The target was a fimbrial protein from Salmonella enterica: MKKIIAIAALATAVSTCAHAANTFDSTLTGTPSQQNLTTHTVSFNVNTAYIPLTFTDVQQTSATDLTQTGAANRVLVSSQFSAKAGHQYHVGAVTVNGANDNQTLTASFSADTTTPSSPATKNYAHITDEANVYILLTQDSGDGLVAGSTNATYTVTDYTA

The starting design was a 63-residue minibinder: GYRPQEITVRHFLAFVDRRDADGRLRLGLVVETLAAPPGRFDPAAVRRAERRVERRAAELARQ

Predicted complex (target, then binder):
Amino acid sequence: MKKIIAIAALATAVSTCAHAANTFDSTLTGTPSQQNLTTHTVSFNVNTAYIPLTFTDVQQTSATDLTQTGAANRVLVSSQFSAKAGHQYHVGAVTVNGANDNQTLTASFSADTTTPSSPATKNYAHITDEANVYILLTQDSGDGLVAGSTNATYTVTDYTA
Amino acid sequence: GYRPQEITVRHFLAFVDRRDADGRLRLGLVVETLAAPPGRFDPAAVRRAERRVERRAAELARQ
């Protein structure tokens, strides 16, 4: 997702008058008076040609009280991305930090936002036709959750042919 | 061939105690999401996501 933005165009111009004994090297000779220096700021950025996946999350503000015992595999977060034809995708294990870090969360692929029956078996997506695909963040158990801040982190791998 | 490309995704979840219109206690959820290539998330982007989720969590708590 990060892009390096070029601040200034790279411009290198060496213009010399045609004098006898003009030379070009890597050294400064003598002790020239330095007056009114002009600073040329050259910035360059290396751009990766990879177009990163863009995720749009669909928050689930539950009408169900998440402090109560609920269904296993209930969906906490739905995110979607534009999956490319001919690609395969993988979602890795979820690391949970902060509140509710005693819970196991699973990331899985889905065609919609409904609660999956076996999320752990849906960690690969095989795309024949370009489509929006969901990544569902589900809670393995139905244990009640507590108020607080939670980070859920996982890796998505894009395999192209 | 082409090598696999990886994206690290982080959901910033705030679970918030709130009362609904009926006065019942509920646990609300707001989420901000970052995605970035491997390495580390831009610290400024993380701070912005944290501030956004904090503001939205506070707003949800006041409803």

The site centred on the target's strand from G148 to Y159, which paired with the binder's first strand through backbone hydrogen bonds. The binder's second strand lay against nearby target residues, including L66, L76 and V77. All structures and binding effects here were predicted, and none is an experimental finding. Each trial made replacements in the binder and was compared with the reference, the best design up to that point.

Trial 1 combined E6L and H11I. E6 lay against target T155 and T157, while H11 touched target V77 and Y154 and hydrogen-bonded to the latter. Upon replacement, the complex was predicted to form less readily. Both new residues kept their packing partners, but isoleucine cannot make the side-chain bond to Y154, a plausible cost.

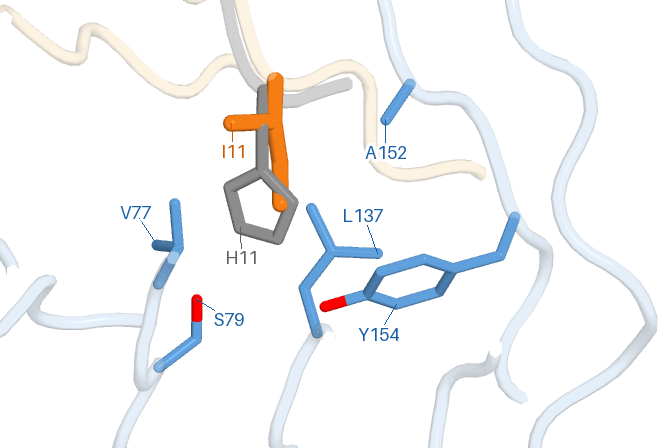
H11I beside target V77 and Y154, with the old side chain gray, the new one orange and target residues blue. Throughout, dashed lines are the polar contacts of just the one model drawn; the description keeps to bonds found in a majority of the models.

Trial 2 tried H11L, D17P, V31T and D42P. H11 was bonded to target Y154, D17 grazed A147, V31 met Q59 and V77, and D42 had no steady partner. The reference remained the better predicted binder. P17 settled against target A147 and T31 against Q60 and V77, but leucine also forfeited the Y154 bond, perhaps outweighing those contacts.

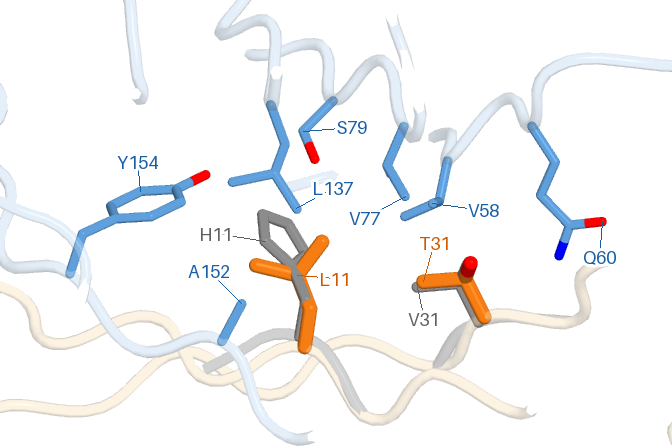
H11L and V31T near target Q60, V77 and Y154.

Trial 3 made E6V, V9W, R10Q and L25H. V9 rested on target F55 and Y154, R10 bonded to T153, E6 touched T155 and T157, and L25 brushed D65. Modelled binding was severely impaired. W9 additionally reached target S79 and V156, while Q10 lost the T153 bond. Tryptophan may have been too bulky beside the paired strands.

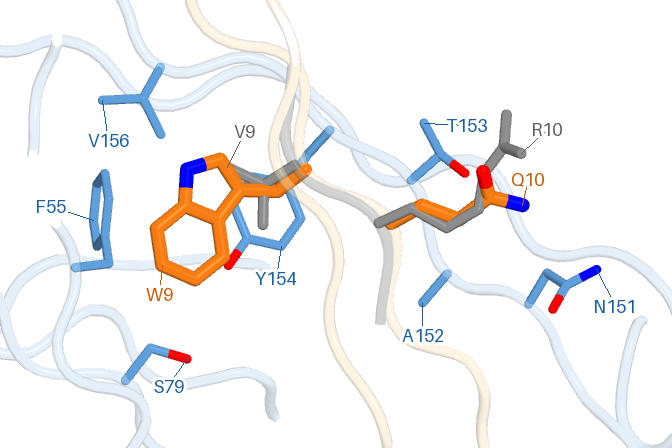
V9W and R10Q near target F55, T153 and Y154.

Trial 4 paired L13E with R56K. L13 lay on target T150, and R56 skimmed Q59. Together, the replacements appeared to disfavor binding in the model. Both positions kept their contacts, but binder R10 lost its hold on target N151 and T153. A carboxylate may also sit poorly where leucine had packed.

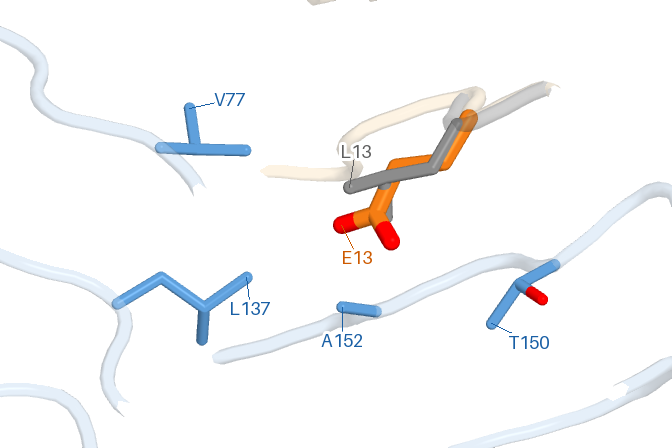
L13E near target T150 and A152.

Trial 5 introduced L29F and E50Q. L29 touched target L76, whereas E50, on the binder's helix, had no stable contact. The complex was predicted to form more readily, and this became the reference. F29 spanned target Q60, L66 and L76, and both Q50 and binder E54 bonded to target S149. Fuller packing, the new helix attachment or both could have been responsible.

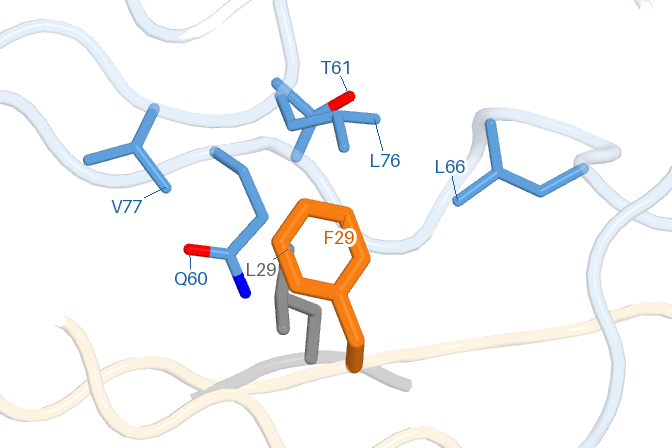
L29F near target Q60, L66 and L76.

Trial 6 tested F12R and L60Y. F12 only brushed target T150 and N151, and L60 had no regular partner. The reference was expected to bind better. Neither replacement gained contacts, and although the second strand engaged target D65 and L66 more, the bond from binder E54 to target S149 disappeared, possibly the costlier change.

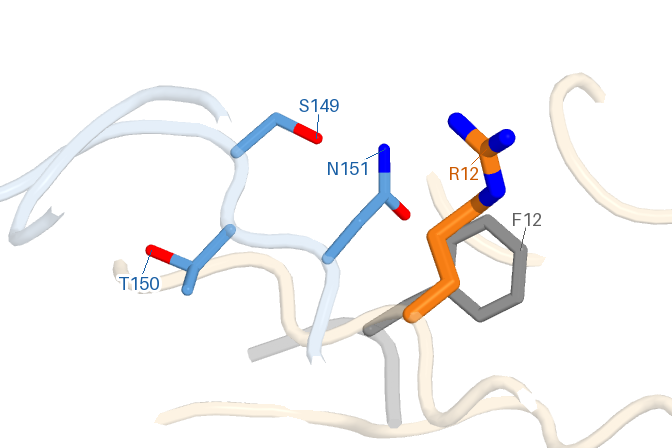
F12R near target S149, T150 and N151.

Trial 7 brought V9T and D17F. V9 sat against target F55 and Y154, and D17 grazed A147. The model indicated greatly impaired binding. No reliable pose emerged. Threonine is shaped like valine, so its hydroxyl may have been unwelcome among aromatic rings, though D17F could equally have contributed.

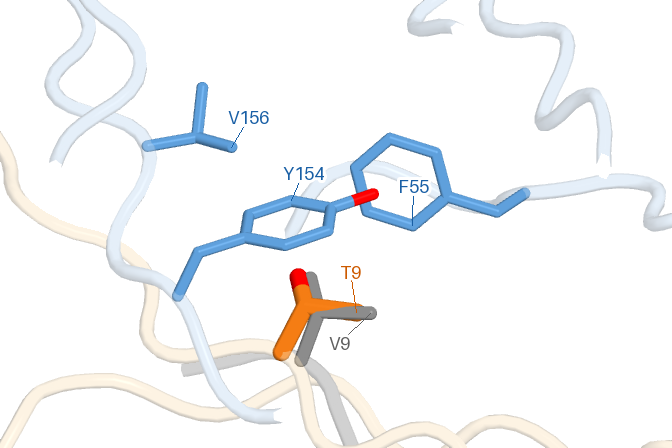
V9T near target F55, Y154 and V156.

Trial 8 combined R3S, I7L, E32F and R40T. R3 skimmed target Q34 and V46, I7 touched L53, and E32 and R40 made no lasting contact. As a set, they appeared to favor predicted binding and were carried forward. L7 kept the same partners, S3 was free, and F32 met target D57. Removing an acid near that aspartate may have helped, but the contacts explained little.

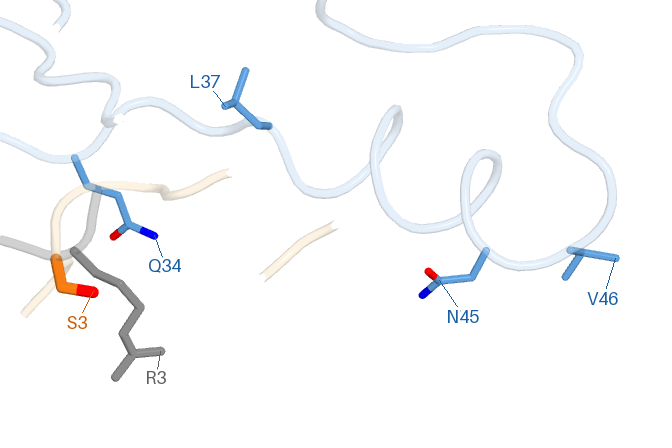
R3S near target Q34 and V46.

Trial 9 made E54L and L60G. E54 hydrogen-bonded to target S149, and L60 brushed Q59. The complex was predicted to form far less readily. The binder shifted, losing both that bond and the one from Q50 to target N151. Leucine cannot accept a hydrogen bond, and glycine may have loosened the helix.

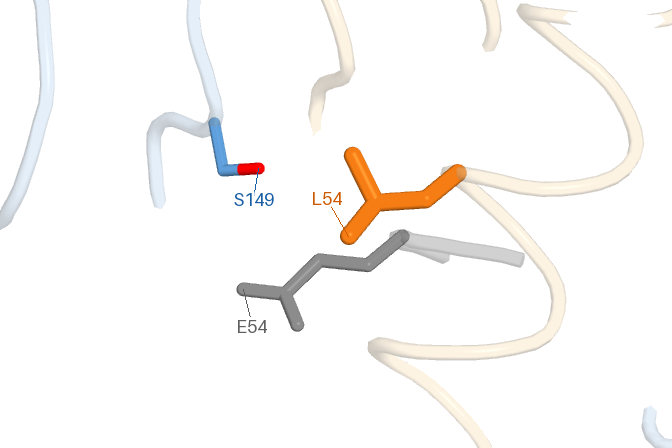
E54L beside target S149.

Trial 10 tried V9R and A35L, both at residues that touched target F55, with V9 also against Y154. The reference was by far the better predicted binder. The variant could not be placed with confidence. A long, charged arginine probably suited this nonpolar spot badly, and leucine may have added crowding.

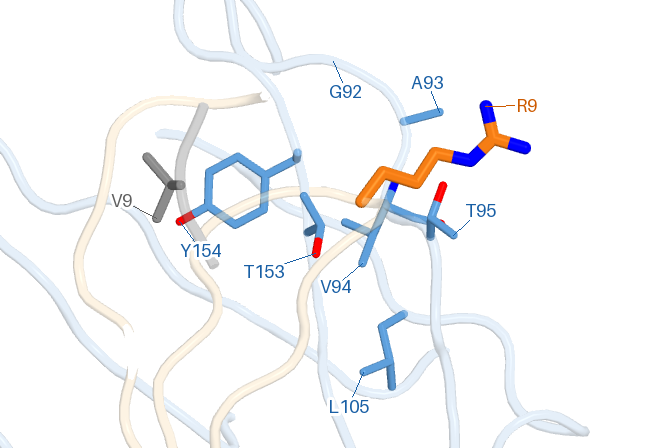
V9R laid onto the earlier design's pose, near target V94, T153 and Y154.

Trial 11 paired L7I, a return to the starting residue, with D17P. L7 touched target L53, and D17 grazed A147. Modelled binding improved, giving a new reference. In a shifted pose, I7 met target F44, binder T8 bonded to target T155, and P17 lightly touched L66 and A147. Isoleucine favors strand geometry, which may have helped, but neither replacement was tested alone.

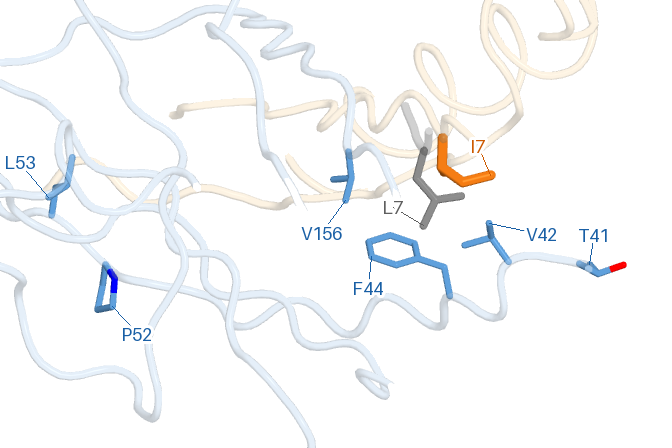
L7I near target F44, L53 and V156.

Trial 12 introduced H11Q, R19K, V30I and V31R. H11 and V31 shared target V77, with H11 also bonded to Y154, while R19 and V30 lacked steady partners. Together they appeared strongly to disfavor binding in the model. Q11 bonded to target S79 instead, and R31 reached D57, V58 and Q59. The pose moved and both helix bonds to target S149 vanished, so the new polar contacts were probably a poor trade.

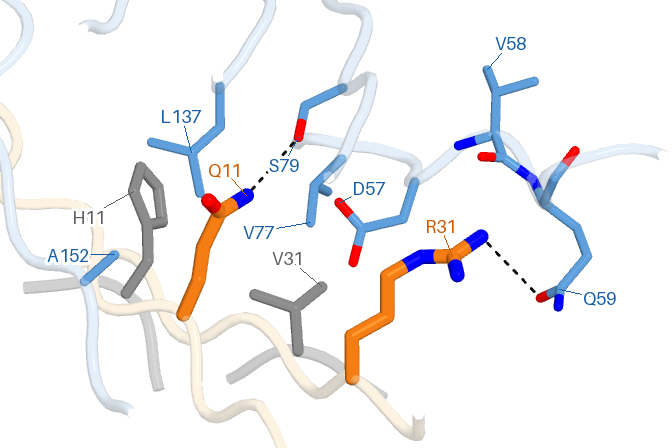
H11Q and V31R near target D57, V77 and S79.

Trial 13 tested F15H and R26K. F15 nestled against target L145, A147 and T150, and R26 skimmed F55. The complex was predicted to form much less readily. No dependable pose was found. The smaller, more polar imidazole was likely a poor substitute on this largely nonpolar patch.

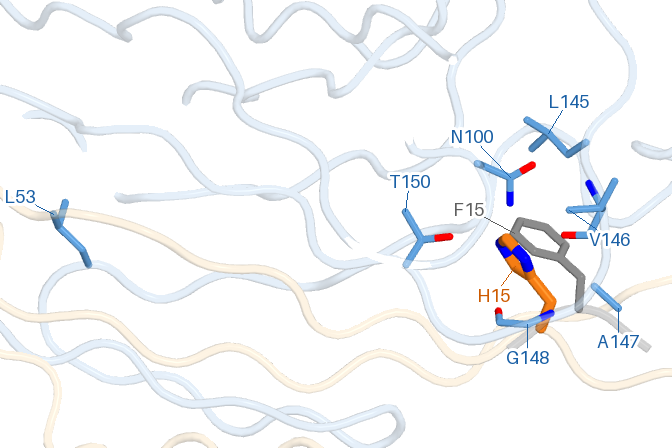
F15H near target L145, A147 and T150.

Trial 14 combined F15Y, R24I, L25Y and R26Y. F15 occupied that same patch, L25 touched target L66, R26 brushed F55, and R24 was unengaged. The reference was expected to bind far better. Placement was again uncertain. There may have been no room for tyrosine's hydroxyl at position 15, although the remodelled second strand was also suspect.

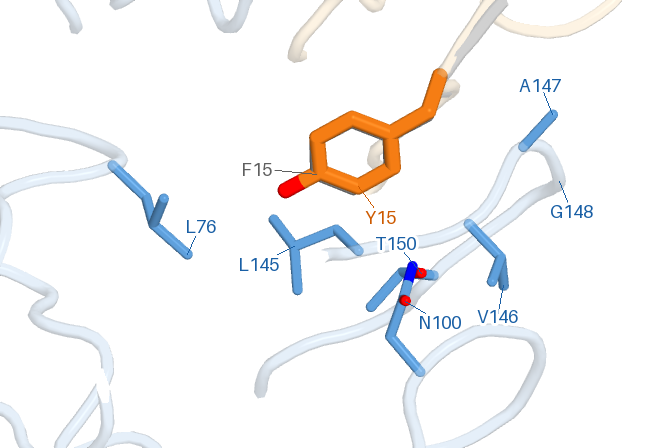
F15Y laid onto the earlier design's pose, near target N100, L145 and A147.

Trial 15 made I7H, F12Y, R26Q and V31Q. The old residues met target F44, N151, F55 (lightly) and V77, respectively. Modelled binding was heavily impaired. The binder shifted, with H7 among target Y50, P52, L53 and F55, Y12 still on N151, and Q31 leaving V77 for D57. Putting polar groups at two hydrophobic contacts may have cost more than their new hydrogen bonds repaid.

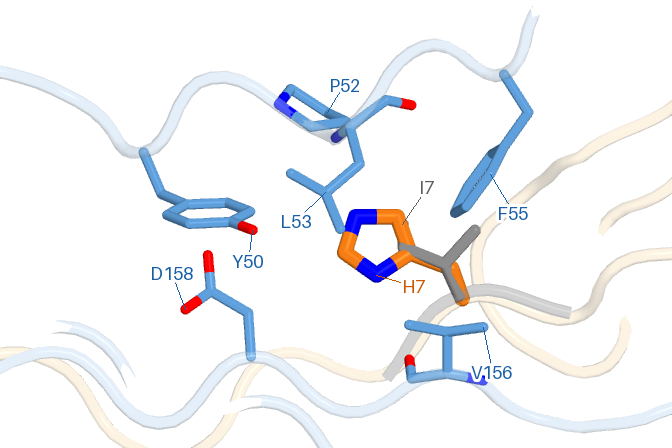
I7H near target Y50, L53 and F55, with the old binder laid onto the new pose.

Trial 16 paired H11I with V31T, at the two residues resting on target V77. The pair appeared strongly to disfavor predicted binding. The pose changed, I11 lost target Y154 altogether, and T31 only grazed V77 and D57. Weakening these neighbouring contacts together probably unseated the strands.

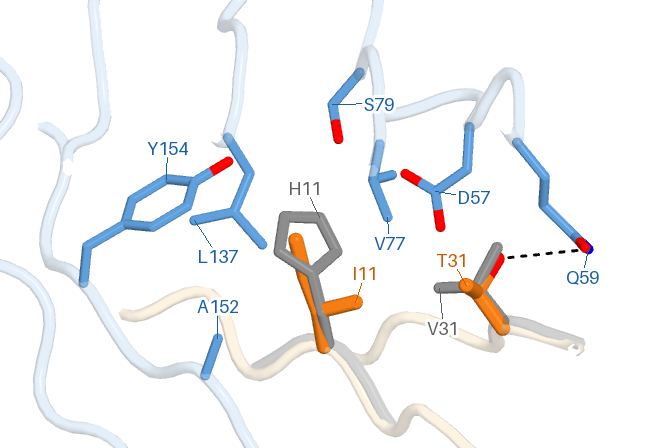
H11I and V31T near target V77 and Y154, with the old binder laid onto the new pose.

Trial 17 tried Q5R, F15L, R19G and R24L. Q5 touched target V42 and paired with D158, F15 covered L145, A147 and T150, and neither arginine had a steady partner. The complex was predicted to form far less readily. No credible pose remained. If F15L was responsible, hydrophobicity alone could not stand in for the phenyl ring.

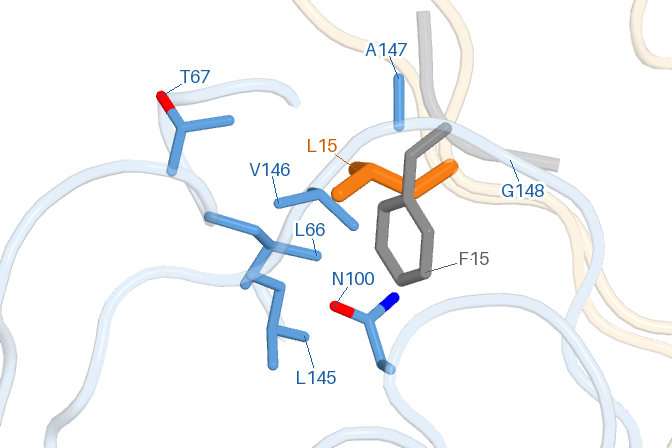
F15L near target L145, V146 and A147.

Trial 18 made H11T and R26I. H11 held target V77 and Y154, and R26 skimmed F55. The reference was much the better predicted binder. In a displaced pose, I26 met target A63 and T64, while T11 touched only A152, apparently too short to reach histidine's partners.

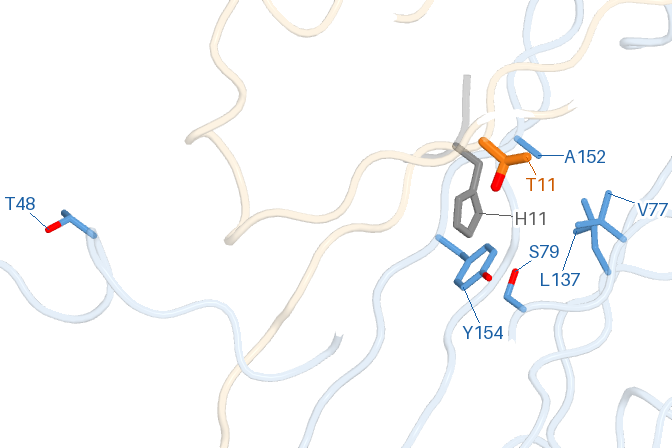
H11T near target V77, A152 and Y154.

The best design overall came from trial 11 and carried R3S, D17P, L29F, E32F, R40T and E50Q: GYSPQEITVRHFLAFVPRRDADGRLRLGFVVFTLAAPPGTFDPAAVRRAQRRVERRAAELARQ

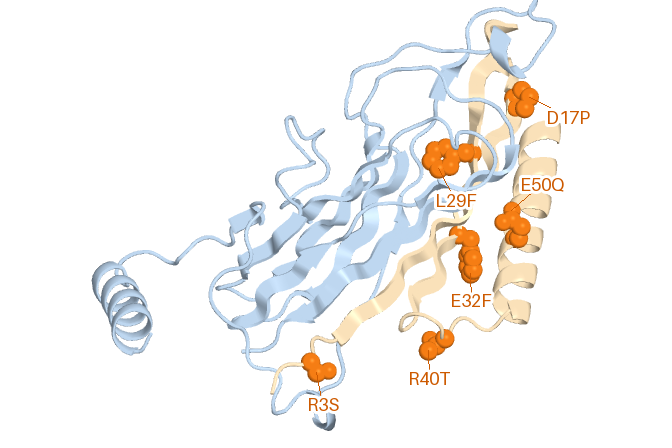
The final complex, target pale blue and binder pale orange, with side chains that differ from the start as orange spheres.

Its interface was modelled confidently, and it was predicted to bind far better than the start. Because replacements always came in groups, the preferences at individual positions remain inferences.

The predictions favored a binder strand paired with target G148 to D158 through positions 5, 7, 9, 11, 13 and 15. That strand did best with isoleucine at 7, a small nonpolar valine at 9, histidine at 11 to pack and bond against target Y154, leucine at 13, and phenylalanine at 15 against target L145, A147 and T150. On the second strand, the model favored hydrophobic L27, F29 and V31, the last two covering target L76 and V77. On the helix, it favored polar Q50 and E54 bonding to target S149. It argued against bulk or polarity at 9, polar residues at 7 and 31, and every substitute tried for H11 or F15, even when the variant gained contacts elsewhere.